# Side-chain replacements in a minibinder against RNA 2',3'-cyclic phosphodiesterase

The target is RNA 2',3'-cyclic phosphodiesterase from Alphaproteobacteria.

Target sequence: MIRLFTALEIPDEAAEKLARLQQGLEGARWIERGDLHITLRFIGDVAENIASDIDAALAEIPVAPFEVELEGVGEFGGARPNALWAGVRMSEPLRVLQGRHESAMRRVGLKPETRKFHPHVTVARLGRAAPEDVGRYIAANNLFAAPRFTVGRFTLFSARGGTGGGPYVAERRYPEDEWPENLRDGDG

Starting binder: MARRSRDGYSEEVREAIESYEATYGDEDPDEADDYELDRFMFEFFGNFSAADLAEFRDYFRRR

Modelled complex:
């Protein structure tokens, strides 16, 4: 079994801006820079033959370059916040791309996602942070922005080290880098 | 339905149970399936052992 998800990677300049958010909140468990991402589709544990079917389906998704914009800070968890995030502005290209990921997983036979897509970059887990402190942190940082960046590929990640945290392994990028190979010979 | 005791779980699993219940209310979450529970752990909590995740699933599956 291998635990999988698909995501957009964060380029260095945006990751540097996100790293500047990763301070000033007692009790936060800050996400490692190399593990910052924008989840497109959580997949979960799959058998190796299903992982091969997933790879094949993902490879058929057309990817045209589009801009991603990070803005604002928020939390999930309501009365007991459990995650702190930087916001991602929804766009038509992003919605379409995520929808194609959902359709691809359904074609493979995976259960449909029932939650509405809310693009974000998780920057901290908040197990022990006081809600009042989280509220103050958000108020102090709600004008966060990073330079827009262009994405032209998405990535299949595995969570090889655990169930919910990094390090994540980039198993394959889509489209594959056109310079090395245009042929699909086997392992991705 | 009565909720199970949390005393037999690790600190991180107990935190995850409390957080999940705070997020989705005090009502019996009879629709929580393994995918939704795994996604919650993936998005909001750190590395868990396979045993810890199984215990998190078991708490909600038998409610």

All structures and outcomes here are computed, so better and worse refer to predicted interfaces and not to measured affinities.

## Helix 2 and the surface around target F42

The first design, E36->L/E43->H/G46->H, is predicted to impair binding. Binder E36 gives up a salt bridge to target R115 and a hydrogen bond to target T114. H43 now rests against target T39, and H46 reaches target I31, D35 and Y168. These additions apparently do not offset the losses, although no single replacement can be blamed. The starting binder remains the running best.

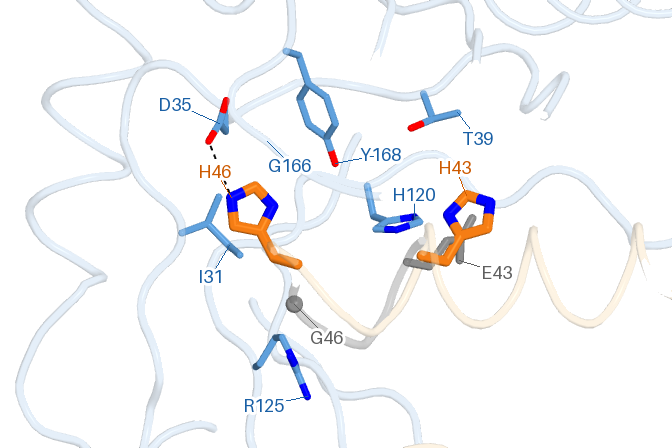
G46->H and E43->H near target I31, D35, T39 and Y168, with old side chains gray, new ones orange and target residues blue. Throughout, dashed lines are the polar contacts of just the one model drawn; the description keeps to bonds found in a majority of the models.

With T23->V/Y35->E/E43->D, predicted binding is greatly reduced, and the binder can no longer be placed with confidence. Binder Y35 originally lies against target F42 and E113 and hydrogen-bonds to target R41, E113 and the F42 backbone. Glutamate removes the ring and would put a negative charge near target E113. This makes it the likeliest cause, since the other two positions have only marginal contacts.

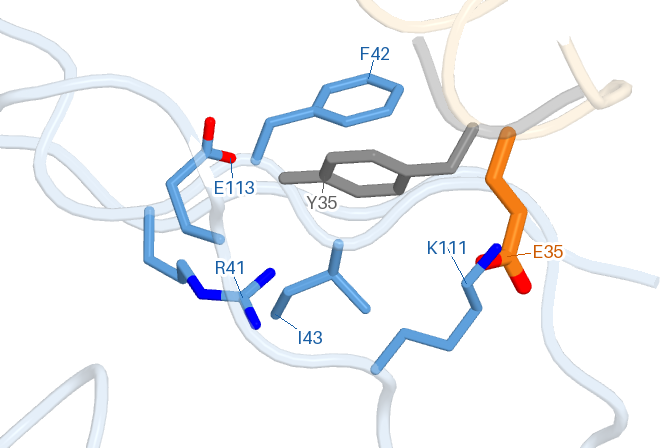
Y35->E with target R41, F42, I43 and E113.

E11->G/R39->L/L53->I is predicted to impair binding. Leucine at binder position 39 still touches target F42 and R115 but cannot keep arginine's salt bridge to target E113. G11 loses a salt bridge to target R128, and glycine may also loosen helix 1. I53 gains contact with target R3, but the starting binder stays ahead.

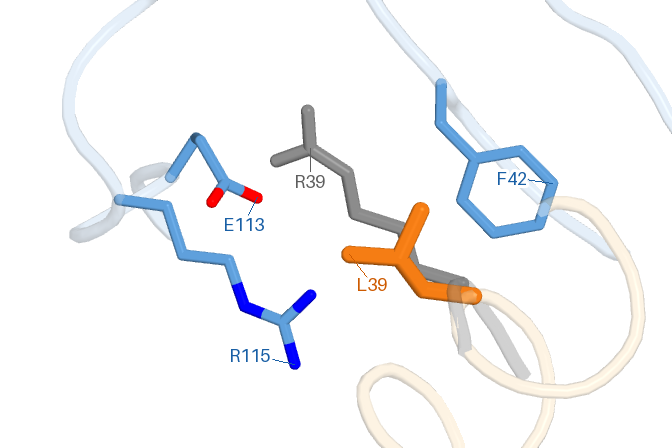
R39->L with target F42, E113 and R115.

## Contacts near target R80, N82 and R115

Predicted binding is improved by E18->R/F44->H/F48->V, which becomes the running best. Binder H44 keeps phenylalanine's packing against target F76 and N82, gives up target A83, and adds a hydrogen bond to N82 and a backbone hydrogen bond to target R125. This partly polar site may suit a side chain that can both pack and hydrogen-bond. R18 brings a like charge close to target R80, but binder E15 takes over the salt bridge there. V48 only grazes the target. The credit cannot be divided among the three.

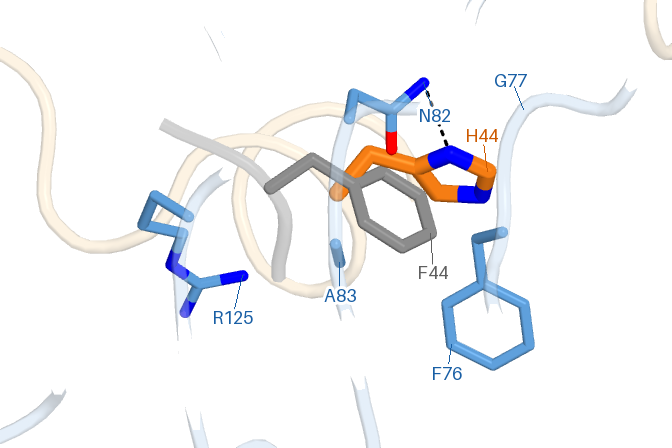
F44->H with target F76, N82, A83 and R125.

E15->K/R18->S/F42->H is predicted to impair binding and is dropped. K15 ends the salt bridge to target R80 and S18 ends the packing against it, so neither binder position now holds that arginine. Binder H42 keeps its contacts with target F5, F42 and Y168 and adds a backbone hydrogen bond to target R125, though a polar ring may fit this aromatic cluster less well.

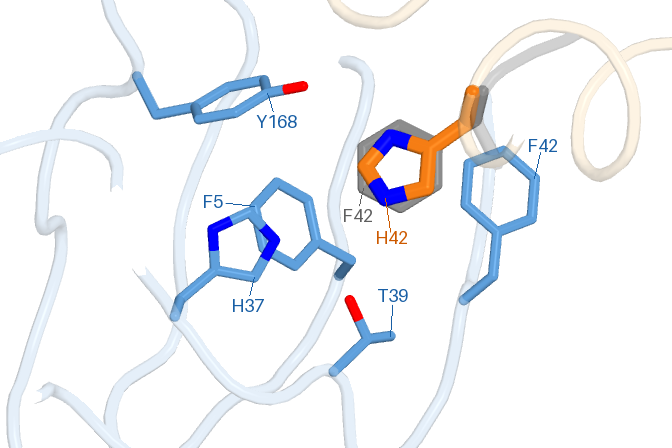
F42->H with target F5, F42 and Y168.

For G25->P/R39->Y/V48->L, predicted binding is essentially unchanged, and the running best stands. Binder Y39 packs against target F42 and R115 without the salt bridge to target E113, while P25 and L48 make little or no contact. Binder T23 gains a hydrogen bond to target N82 as Y24 and Y35 lose some packing. The salt bridge from position 39 thus seems dispensable, at least in this combination.

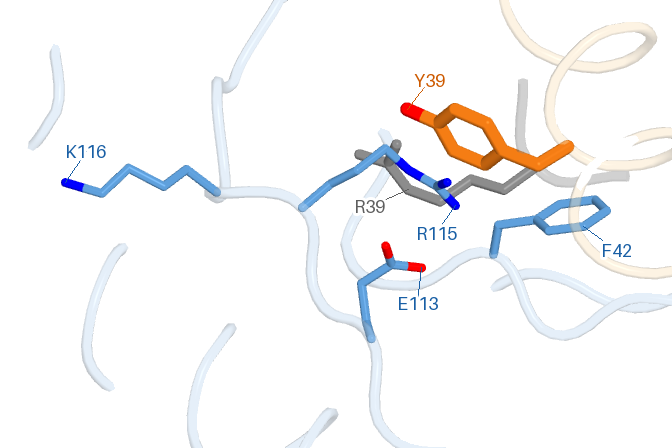
R39->Y with target F42, E113 and R115.

E11->P/E36->D also leaves predicted binding about the same and is not kept. Binder position 11 has no stable contact before or after. The shorter acid at position 36 switches its salt bridge from target R115 to K111 and stays near the like charge of target E113, plausibly an even trade.

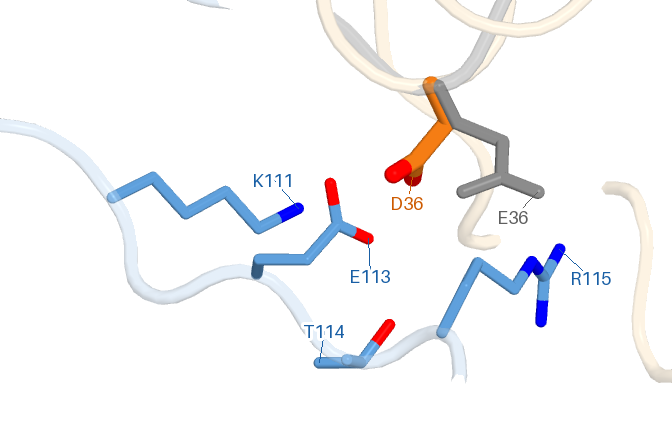
E36->D with target K111, E113 and R115.

H44->R/A50->N is predicted to improve binding and gives the new running best. Where alanine only brushed the target, binder N50 hydrogen-bonds to target R3, packs against target G162 and pairs with its backbone. R44 retains the packing on target F76 and N82 and the backbone bond to target R125, but loses the hydrogen bond to N82. Binder E43 also settles against target F76 and H120. The new anchor at position 50 is an appealing explanation, but neither replacement is tested alone.

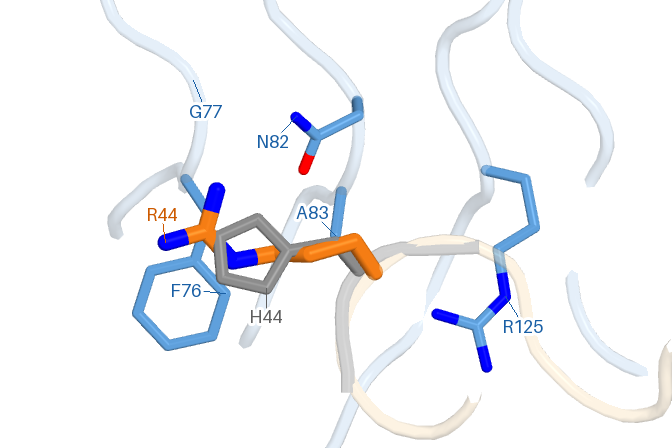
H44->R with target F76, N82 and R125.

## Target residues 111 to 115 and the binder's first loop

E36->Y alone has no clear effect on predicted binding and is not retained. Glutamate here only grazes target T114 and R115, whereas tyrosine packs against T114 and hydrogen-bonds to the backbone of target P112. Binder position 36 appears tolerant, and extra contacts there bring no evident gain.

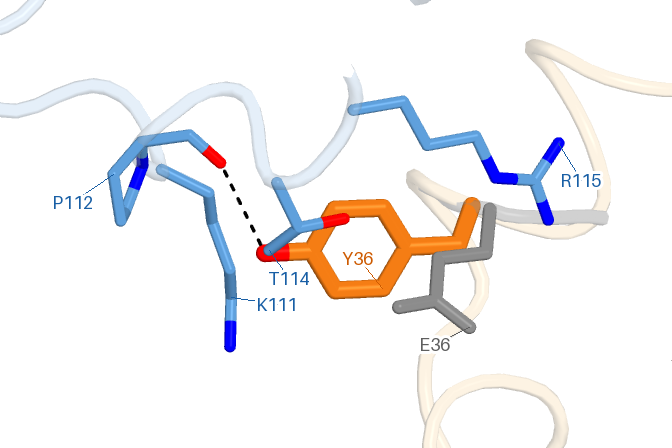
E36->Y with target P112, T114 and R115.

Predicted binding is reduced with Y35->M/R39->K/A51->L, so the running best holds. Binder K39 reproduces arginine's contacts, and L51 makes no lasting ones. M35 keeps only the packing on target F42, losing all of tyrosine's hydrogen bonds and its contact with target I43 and E113. The loss probably lies there, as hydrophobic bulk cannot stand in for a ring with a hydroxyl.

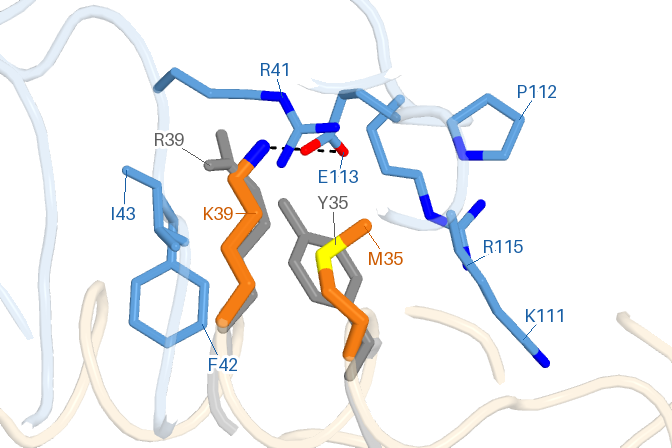
Y35->M and R39->K with target R41, F42, I43 and E113.

The single replacement E31->K is predicted to improve binding and is carried forward. Neither residue makes steady contact with the target. Nearby, target R115 exchanges a hydrogen bond from binder Y24 for a salt bridge with binder E27, but the same exchange occurs in the preceding design, so the contacts do not explain the gain. Lysine may ease repulsion within this very acidic binder loop.

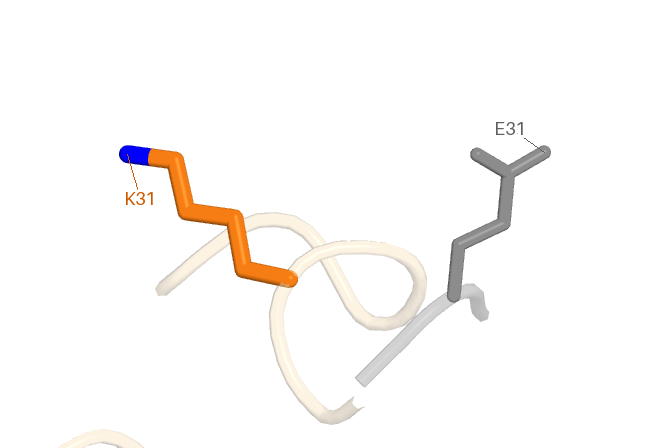
E31->K, with the old binder laid onto the new pose and no target residue close enough to draw.

## Helix 1 and target R80

E15->Y/Y24->L is predicted to impair binding and is set aside. Binder Y15 trades the salt bridge to target R80 for packing against R80 and G127 and a hydrogen bond to the backbone of target P81. L24 no longer reaches target R115, which also loses its salt bridge with binder E27. Either loss could matter.

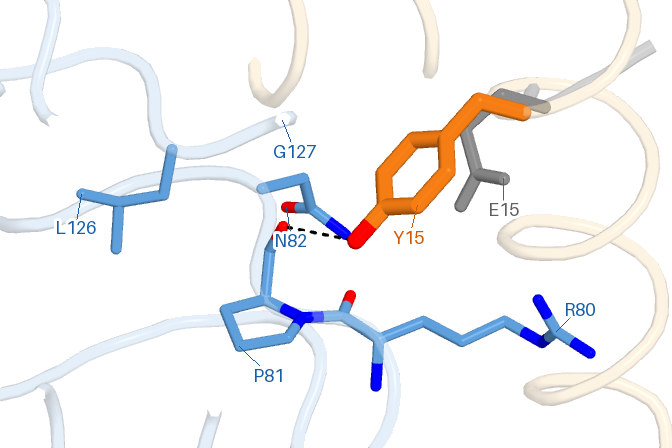
E15->Y with target R80, P81 and G127.

With A22->D, predicted binding is effectively unchanged, and alanine is kept. Binder D22 turns a glancing contact with target R80 into a salt bridge, but binder E15 loses its own. The second acid seems to displace the first rather than add to it.

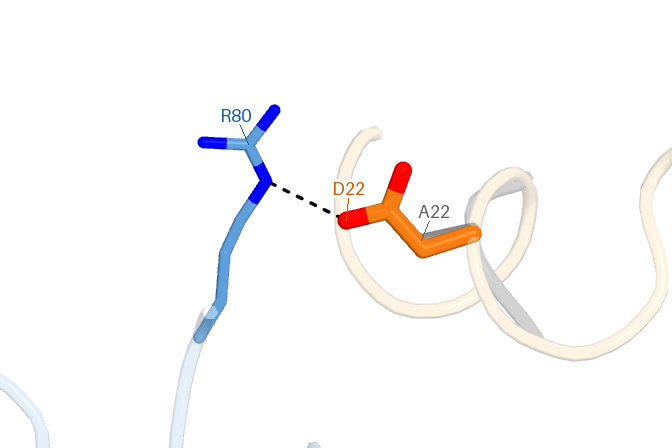
A22->D with target R80.

Predicted binding is reduced by E15->W, leaving the running best in place. Tryptophan covers target R80, P81, N82, L126 and G127 but forfeits the salt bridge. Binder R18 also loses its packing on target R80, and binder R44 its backbone bond to target R125. Together with the lysine and tyrosine variants, this suggests that a complementary charge is worth more here than added surface.

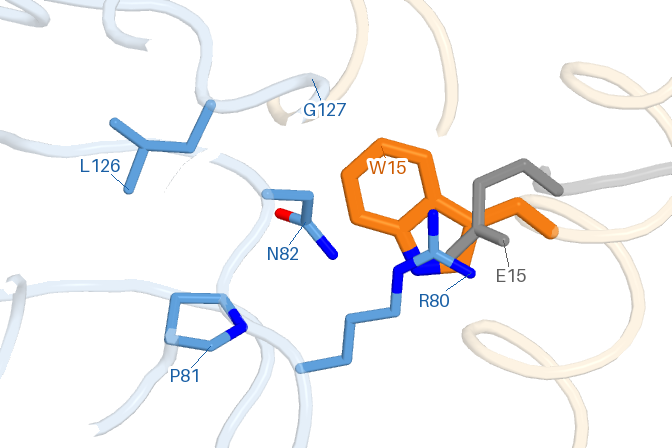
E15->W with target R80, P81, N82, L126 and G127.

## The loop after helix 2 and its surroundings

R18->V/Y20->F/G46->Y is predicted to impair binding severely and is discarded. Binder V18 still touches target R80, and F20 loses only a faint contact with target R115. Y46 reaches target I31 and R125, while binder E43 comes away from target F76 and H120 and the E27 salt bridge to target R115 disappears. A ring in place of glycine may distort the loop and shift the pose.

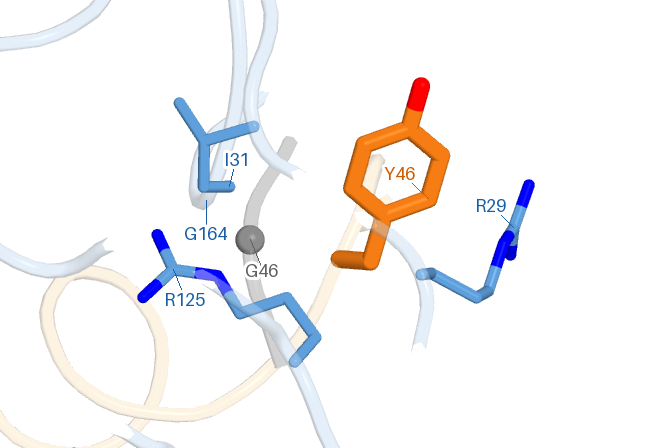
G46->Y with target R29, I31 and R125, the old binder laid onto the new pose.

For D38->N/F42->H/G46->F, predicted binding is reduced. Binder N38 replaces a like-charge approach to target D45 with hydrogen bonds to D45 and R3, which looks favorable in itself. However, binder H42 loses contact with target T39. As F46 meets target R29, R125 and G165, binder E43 again leaves target F76 and H120, and binder R44 loses its backbone bond to R125. Every design that puts a ring at position 46 fares worse, though each carries other replacements too.

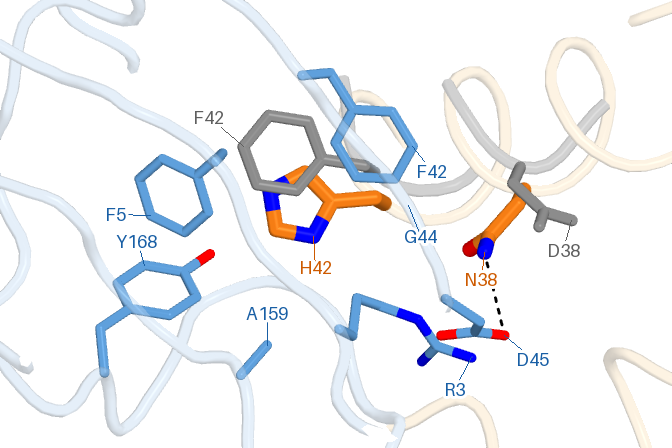
F42->H and D38->N with target R3, F5, F42, D45 and Y168.

## What the predictions favor

The overall best design carries E18->R/E31->K/F44->R/F48->V/A50->N. Its interface is confidently modelled, and its predicted binding is greatly improved over the start.

Final binder: MARRSRDGYSEEVREAIRSYEATYGDEDPDKADDYELDRFMFERFGNVSNADLAEFRDYFRRR

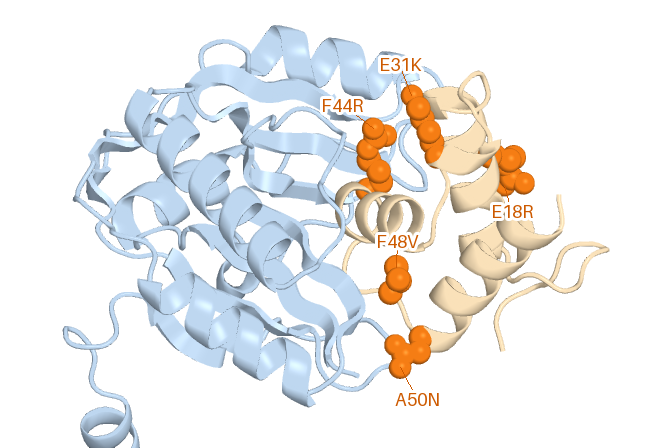
The final complex, with the target pale blue, the binder pale orange and side chains that differ from the start shown as orange spheres.

The predictions favor an interface built on helix 2. Binder position 35 suits tyrosine, which both packs and hydrogen-bonds around target R41, F42 and E113, and binder position 42 suits phenylalanine among target F5, F42 and Y168. Position 44 accepts histidine or arginine against target F76 and N82, and the best design has asparagine at position 50, bonded to target R3. At the edges, the predictions favor an acid facing target R80, supplied by binder E15, and lysine over glutamate at binder position 31. Binder position 36 is permissive.

Replacements to avoid are a bulky aromatic in place of binder E15 and, on evidence from combined changes, loss of binder Y35, histidine at position 42 and a ring in place of G46. Added contacts alone are a poor guide, especially when they come at the cost of existing salt bridges or backbone hydrogen bonds.